Designing a nanobody against a DUF465 domain-containing protein

What is the target? It is a DUF465 domain-containing protein from Polyangiaceae, and the sequence shown may be one domain of it.

Target sequence: MTKQVQLSQGAESGADRLSEVEALHRSLDARIQELARRVYLTPAEQIEVADLKKQKLKLKDEIHALRMGSS

Where does the binder sit? It covers a loop near the start of the target, roughly Lys3 to Ala11, and the faces of two helical stretches, Arg17 to Arg31 and Ala44 to Gln55. The site mixes greasy residues such as Leu7, Leu24 and Leu52 with charged ones such as Arg17, Glu20 and Asp51.

What is the binder? It is a nanobody, a single antibody domain that grips mainly with three loops, CDR1, CDR2 and CDR3. Its residues are numbered sequentially along the chain.

Starting design, the first baseline: QVQLVESGGGSVQAGGSLRLSCAASGYTFSPIIMAWFRQAPGKGDERVAVIFTATGGTNYADSVKGRFTISQDNAKNTVYLQMNSLKPEDTALYYCASSTVGSNLLTYNNWGQGTQVTVSS

Computed backbone of the complex, before any changes:
Amino acid sequence: MTKQVQLSQGAESGADRLSEVEALHRSLDARIQELARRVYLTPAEQIEVADLKKQKLKLKDEIHALRMGSS
Amino acid sequence: QVQLVESGGGSVQAGGSLRLSCAASGYTFSPIIMAWFRQAPGKGDERVAVIFTATGGTNYADSVKGRFTISQDNAKNTVYLQMNSLKPEDTALYYCASSTVGSNLLTYNNWGQGTQVTVSS
Repeated sequence: MTKQVQLSQGAESGADRLSEVEALHRSLDARIQELARRVYLTPAEQIEVADLKKQKLKLKDEIHALRMGSS
Repeated sequence: QVQLVESGGGSVQAGGSLRLSCAASGYTFSPIIMAWFRQAPGKGDERVAVIFTATGGTNYADSVKGRFTISQDNAKNTVYLQMNSLKPEDTALYYCASSTVGSNLLTYNNWGQGTQVTVSS
């Protein structure tokens, strides 16, 4: 665990964390959209899409929580 | 089985440039986040740059803004760190990290061993 560093490590306040979680959310969304354009997904890509959607939902909840704390 | 291998480190005079590479292999899914960290003697780890691979979005530590550029090769899971206008204060072990699908994306879950950068005056 000594090398388990949070994504927001090196970011300052909650506003910096919000910005980075939003950037991650956009990156997940972009990857999901790229996969959705394909005619065929391999079994591994199907697993990837399912996991990306699950994590995107978690990030949406975190973004909402961070925004409520700042607004 | 995921491996991150850094290269391109070395010694350079102040004002010089180096380009670091981080090649990722052995994963089932492409990394979503790739980042460069550094550790100088007597100091904690500092994230110097991060790239969000699907969008190409980047962020930099204030200490390196305007001097360092992170980039990626879309065809390979490789990221680069172009370091210009190097200062003795940039002397550190530089290492890359990634966050991949199948684990907690809010953490960096794969780490390289690092490549030494030494900047002499």

How far can the answers below be trusted? Structures and outcomes alike are computed by a predictive model, and no experiment has checked them.

Can the Leu105→Gly, Leu106→Lys mutant, altered at two neighboring CDR3 positions, out-bind the baseline? No, it is predicted to fall short, so the baseline stays. Leu105 packs against the target's Leu28 and Gln55 and its backbone hydrogen-bonds to Gln55; Gly105 keeps only faint contacts. Leu106 packs on Leu59 and pairs backbone to backbone with Leu7, whereas Lys106 ends up near Arg17. Two positive charges probably repel there, but the binder also shifts, and the two substitutions cannot be separated.

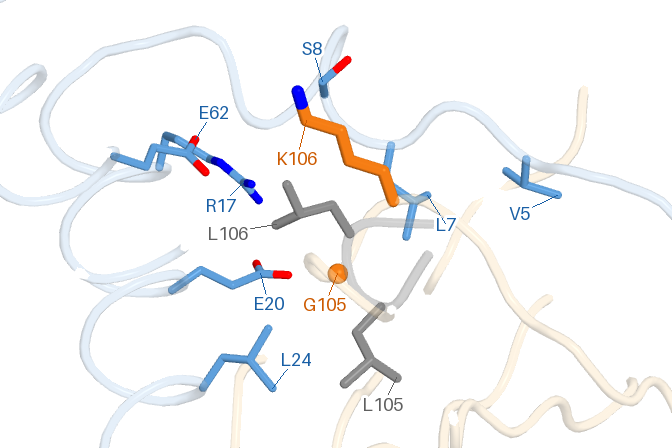
Close-up of Leu105→Gly and Leu106→Lys near the target's Leu7, Arg17, Glu20 and Leu24, with the old side chains gray, the new ones orange and the target's residues blue. Dashes in these pictures mark polar contacts in a single prediction; the discussion ignores those that don't recur across predictions.

Does Ile32→Leu, in CDR1, make this nanobody a weaker binder of the target? No, predicted binding is about the same, and the baseline is kept. Ile32 packs on the target's Leu28 and Leu52, while Leu32 leans on Arg31 instead, and nearby Phe29 loses its contact with Ile47. The two side chains are equally greasy and alike in size, which may be why the swap costs so little.

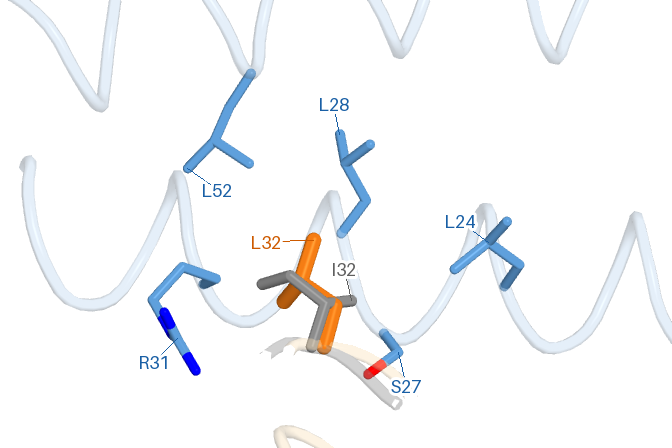
Close-up of Ile32→Leu with the target's Leu28, Arg31 and Leu52.

What is Asn109→Phe, near the end of CDR3, likely to do to binding? It is likely to diminish it, so the baseline does not change. Asn109 has no steady contact with the target. Phe109 gains one, against Gln4, while Phe29 in CDR1 loses Ile47. A large aromatic ring may gain little from a polar partner like Gln4, though the contacts only partly explain the result.

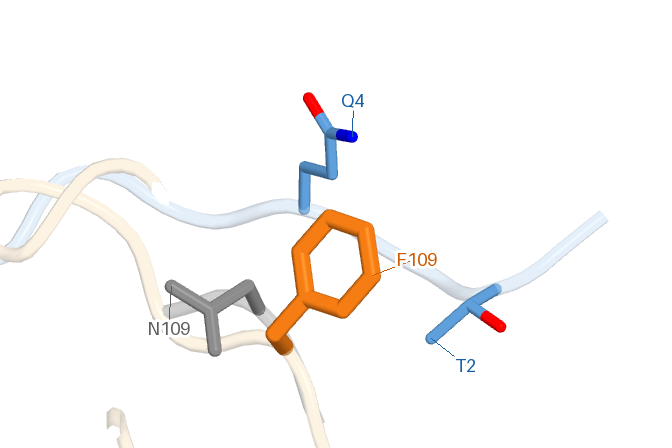
Close-up of Asn109→Phe with the target's Thr2 and Gln4.

Can the Phe29→Val, Tyr108→Asn mutant, changed in CDR1 and CDR3, out-bind the baseline? No, it is predicted to fall far short, and the baseline stands. Phe29 packs on the target's Ala44, Ile47 and Glu48. Tyr108 packs on Val5, Gln6 and Leu7 and pairs backbone to backbone with Val5. The model cannot place the mutant reliably, so there are no new contacts to read. Both substitutions give up an aromatic ring, a plausible source of the loss, but this mutant cannot say which matters more.

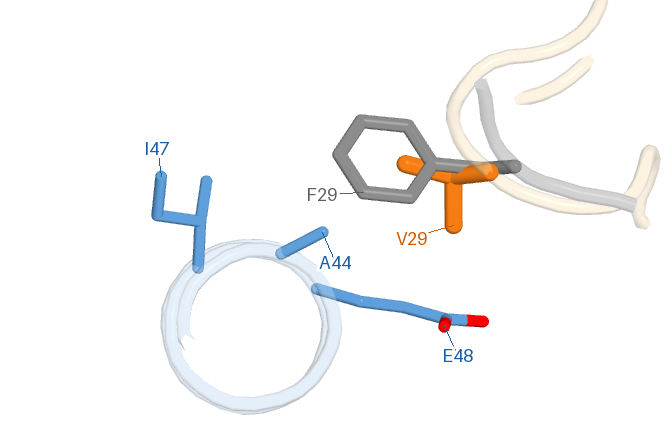
Close-up of Phe29→Val, laid onto the earlier design's pose, with the target's Ala44, Ile47 and Glu48.

Does the pair Val101→Pro and Leu106→Asp, both in CDR3, make this a weaker binder of the target? No, a stronger one is predicted, and this mutant becomes the new baseline. Pro101 still packs on the target's Glu48 and Leu52, though it loses Val101's contact with Asp51. Asp106 keeps the backbone pairing with Leu7, gives up Leu59 and forms a salt bridge with Arg17. Opposite charges meeting at Arg17 probably help, but the share owed to each substitution is unknown.

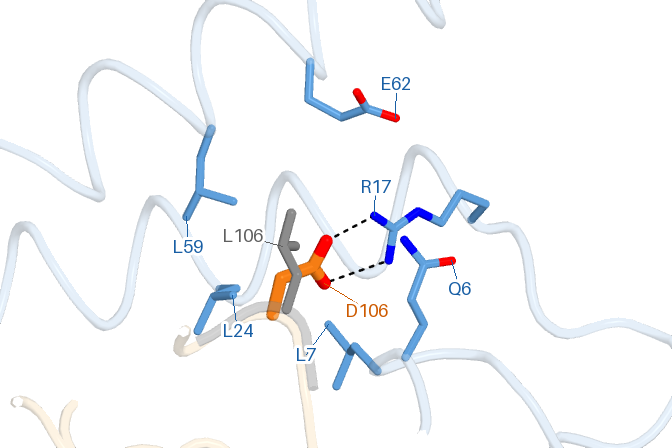
Close-up of Leu106→Asp with the target's Leu7, Arg17 and Leu59.

What is Tyr108→Val, in CDR3, likely to do to binding? It is likely to diminish it greatly, so the baseline with Pro101 and Asp106 remains. Val108 keeps the backbone pairing with the target's Val5 and still packs on that residue, but it no longer reaches Gln6 or Leu7. Elsewhere, Pro101 loses Glu48 and Leu52, and Gly102 loses its backbone hydrogen bond to Asp51. The smaller side chain, without a ring, probably covers too little of the loop.

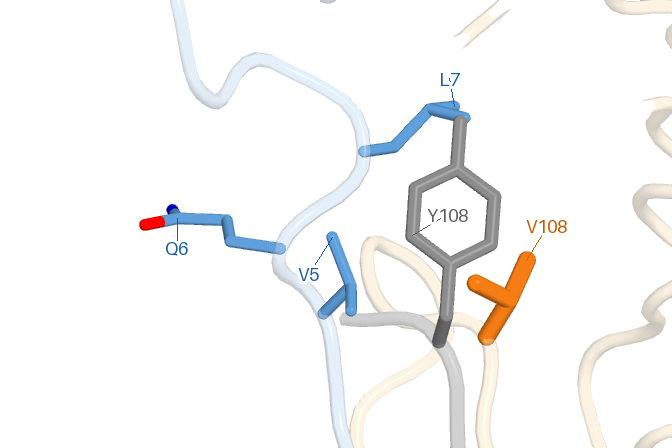
Close-up of Tyr108→Val with the target's Val5, Gln6 and Leu7.

Can the Tyr108→Gly mutant, altered at the same CDR3 position, out-bind the baseline? No, it is expected to fall far short, and nothing is carried forward. Tyr108's packing on the target's Val5, Gln6 and Leu7 has no replacement, since glycine has no side chain to offer. The mutant's placement is too uncertain to show what happens to the backbone pairing with Val5.

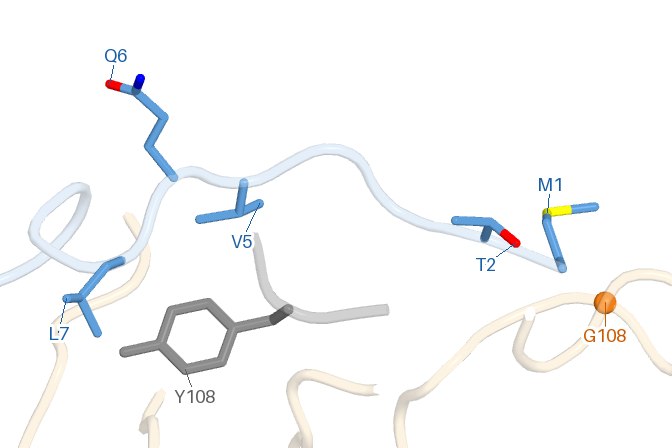
Close-up of Tyr108→Gly, laid onto the earlier design's pose, with the target's Val5, Gln6 and Leu7.

Do Thr55→Pro in CDR2 and Asn104→Ser in CDR3 together make this a weaker binder of the target? Yes, much weaker by prediction, so the baseline holds. Thr55 packs on the target's Arg26 and Ser27, but Pro55 only grazes Arg26. Position 104 has just a slight contact with Gln55 either way. Phe52 also loses Leu7 and Ser27, and Ala54 loses Arg31. Proline's rigidity may disturb CDR2, although the paired substitutions leave this unproven.

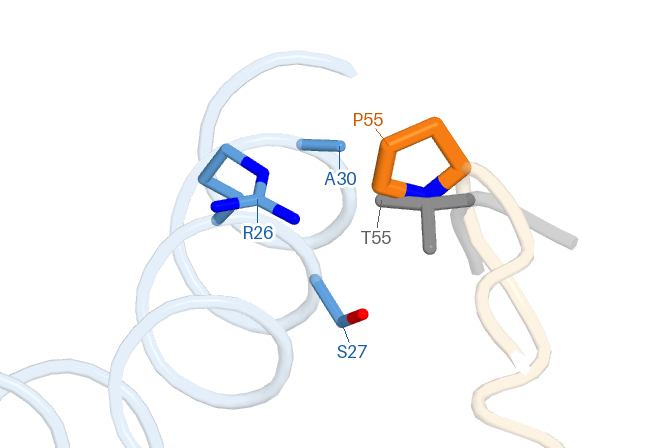
Close-up of Thr55→Pro with the target's Arg26, Ser27 and Ala30.

What is Phe52→Leu, in CDR2, likely to do to binding? It is likely to diminish it greatly, and the baseline is unchanged. Phe52 sits among the target's Leu7, Ala23, Leu24 and Ser27, a mostly greasy patch. Leucine is greasy too, but smaller and not aromatic, so it probably fills the space less well. The mutant has no reliably predicted placement, so its actual contacts are unknown.

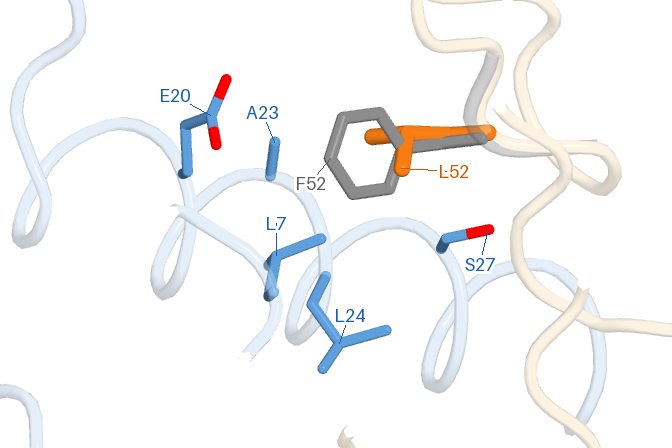
Close-up of Phe52→Leu, laid onto the earlier design's pose, with the target's Leu7, Ala23, Leu24 and Ser27.

Can the Pro101→Lys mutant, altered in CDR3, out-bind the baseline? No, it is predicted to fall far short, so Pro101 stays. Lys101 forms a salt bridge with the target's Asp51 but gives up the packing on Glu48 and Leu52. The whole binder shifts, and Ile33 and Phe52 both lose Leu7. The new charge pair apparently does not repay the packing lost around it.

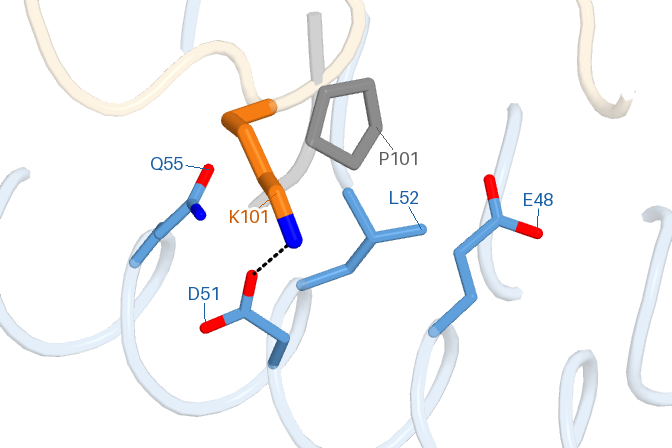
Close-up of Pro101→Lys with the target's Glu48, Asp51 and Leu52.

Does Asn109→Asp, in CDR3, make this a weaker binder of the target? Yes, much weaker by prediction, and the baseline keeps its asparagine. Neither Asn109 nor Asp109 has a steady contact with the target. The one recorded loss is in CDR2, where Thr55 no longer packs on Arg26. The substitution adds a negative charge, but the contacts do not explain so large a drop.

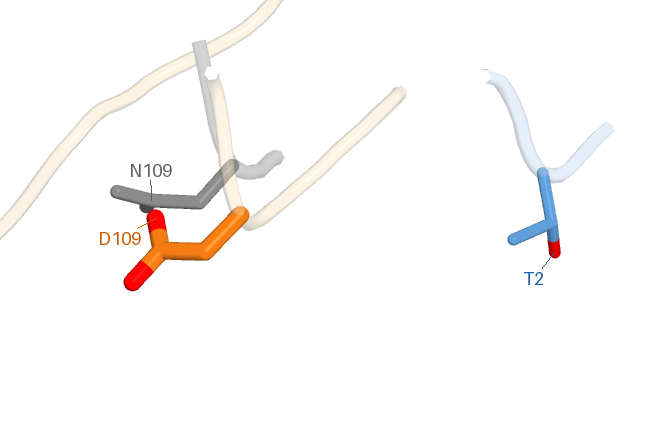
Close-up of Asn109→Asp with the target's Thr2.

What is Leu105→Pro, in CDR3, likely to do to binding? It is likely to diminish it greatly, so the baseline retains Leu105. Pro105 packs on the target's Gln55 and Leu59, but the contact with Leu28 and the backbone hydrogen bond to Gln55 are gone. Ile32 also loses Arg31, and Phe52 loses Leu7. A smaller, stiffer residue probably cannot do leucine's job here.

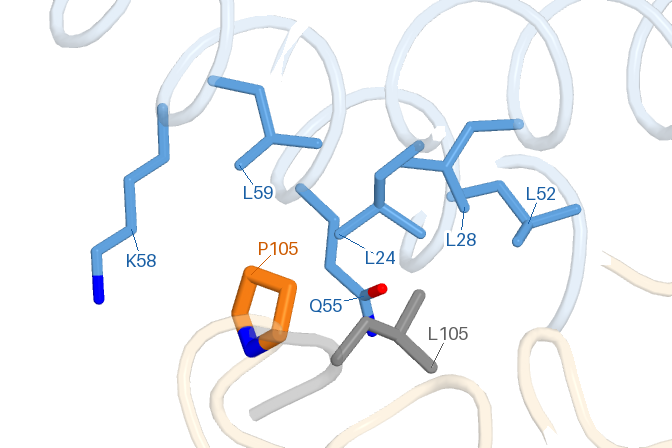
Close-up of Leu105→Pro with the target's Leu28, Gln55 and Leu59.

Can the Phe52→Leu, Gly102→Arg mutant, changed in CDR2 and CDR3, out-bind the baseline? No, it is predicted to fall far short, and the baseline stays put. Phe52 packs on the target's Leu7, Ala23, Leu24 and Ser27, while Gly102 makes a backbone hydrogen bond to Asp51. Neither replacement can be placed reliably. Phe52→Leu is already predicted to be very harmful alone, which may be enough to account for the result; the effect of Arg102 remains unknown.

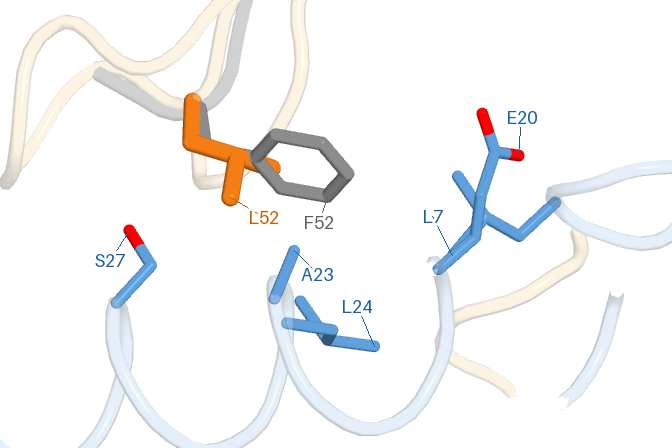
Close-up of Phe52→Leu, laid onto the earlier design's pose, with the target's Leu7, Ala23, Leu24 and Ser27.

Does Thr107→Met, in CDR3, make this a weaker binder of the target? No, a stronger one is predicted, and Met107 joins the baseline. Thr107 only skims the target's loop from Gln4 to Leu7, whereas Met107 packs firmly on Gln4, Val5 and Gln6. The framework residue Tyr95 also gains a hydrogen bond to Lys3, while Ile32 loses Leu28. Methionine's longer, greasier side chain probably covers the loop better.

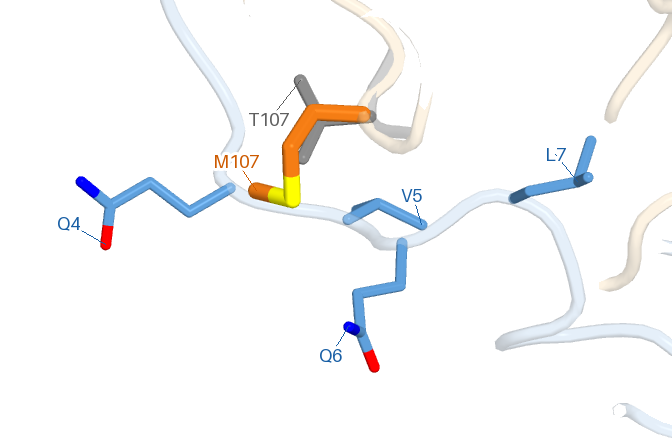
Close-up of Thr107→Met with the target's Gln4, Val5, Gln6 and Leu7.

What is Asp106→Phe, in CDR3, likely to do to binding? It is likely to diminish it greatly, so the baseline keeps Asp106. Phe106 retains the backbone pairing with the target's Leu7 and packs on Lys58, Leu59 and Glu62, but the salt bridge with Arg17 disappears. Met107 loses Val5, and Tyr108 loses Gln6. The added ring probably does not make up for the lost charge pair and the looser neighbors.

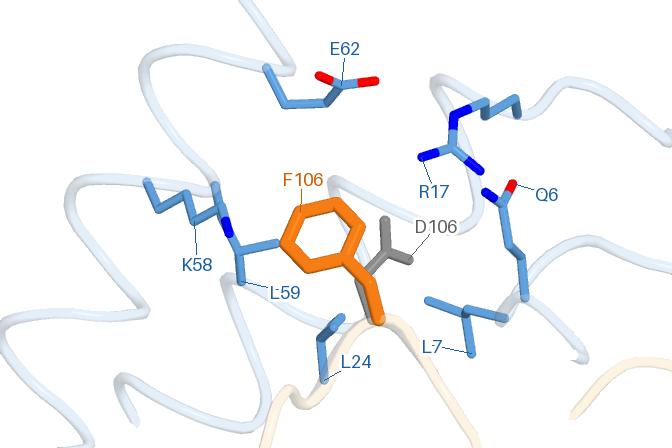
Close-up of Asp106→Phe with the target's Arg17, Lys58, Leu59 and Glu62.

Can the Asn59→Asp mutant, altered in CDR2, out-bind the baseline? No, it is expected to fall far short, and Asn59 remains. Asn59 hydrogen-bonds to the target's Glu20. Aspartate is similar in size but negatively charged, so it would probably repel that glutamate. The model gives no dependable placement for the mutant, so the clash is inferred, not seen.

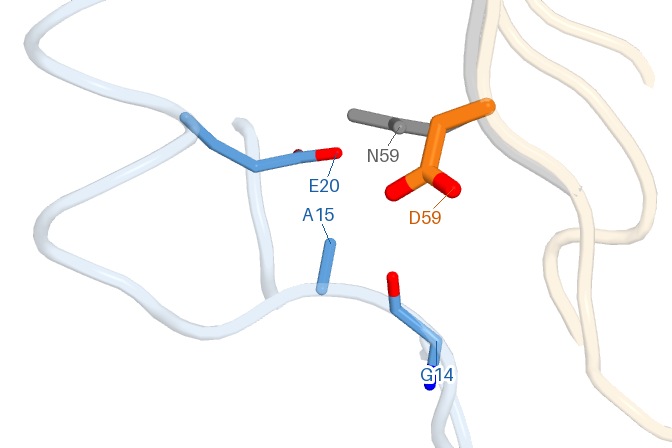
Close-up of Asn59→Asp, laid onto the earlier design's pose, with the target's Glu20.

Do Ile33→Arg in CDR1 and Met107→Thr in CDR3 together make this a weaker binder of the target? Yes, weaker by prediction, so neither is adopted. Arg33 trades Ile33's packing on the target's Leu7 and Leu24 for a salt bridge with Glu20. Thr107 has no steady contact, where Met107 packs on Gln4, Val5 and Gln6. Asp45 loses its salt bridge with Lys3, and Arg47 its hydrogen bond to the backbone of Leu7. Restoring threonine probably accounts for part of the loss, but the effect of Arg33 alone is unresolved.

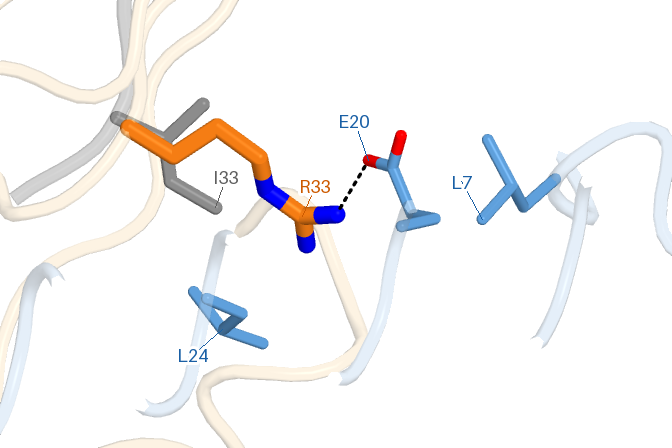
Close-up of Ile33→Arg with the target's Leu7, Glu20 and Leu24.

Which design comes out best? It is the starting nanobody with Val101→Pro, Leu106→Asp and Thr107→Met, predicted to bind far better than the start.

Best design: QVQLVESGGGSVQAGGSLRLSCAASGYTFSPIIMAWFRQAPGKGDERVAVIFTATGGTNYADSVKGRFTISQDNAKNTVYLQMNSLKPEDTALYYCASSTPGSNLDMYNNWGQGTQVTVSS

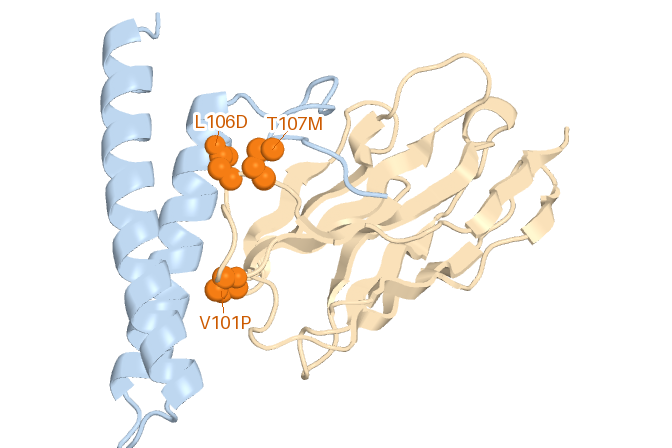
The whole final complex, with the target pale blue, the binder pale orange and the side chains that differ from the start shown as orange spheres.

What does this target want from a binder? The predictions favor an aromatic ring at position 52, against Leu7, Ala23 and Leu24, and a tyrosine at 108, against the loop from Val5 to Leu7. Phe29 probably matters too, but it is only tested alongside a change at 108. Position 105 favors leucine over proline, and glycine also does poorly there, though only in a pair. Position 32 tolerates either isoleucine or leucine.

Where does charge belong? At 106, aspartate facing Arg17 is favored over phenylalanine, and lysine looks unsuitable, though it is tested only in a pair. At 59, a neutral asparagine beside Glu20 is favored over aspartate. A new salt bridge is not enough by itself: Lys101 gains one with Asp51, yet the prediction is far worse. Proline suits 101 better than lysine, but its advantage over the original valine is not isolated.

What else is worth remembering? A long, greasy methionine at 107 is favored over threonine for covering Gln4 to Gln6. Position 109 is best left as asparagine, for reasons the contacts do not make clear. Proline at 55 and arginine at 33 look risky, but each is tested only with a second change, so those cautions stay tentative.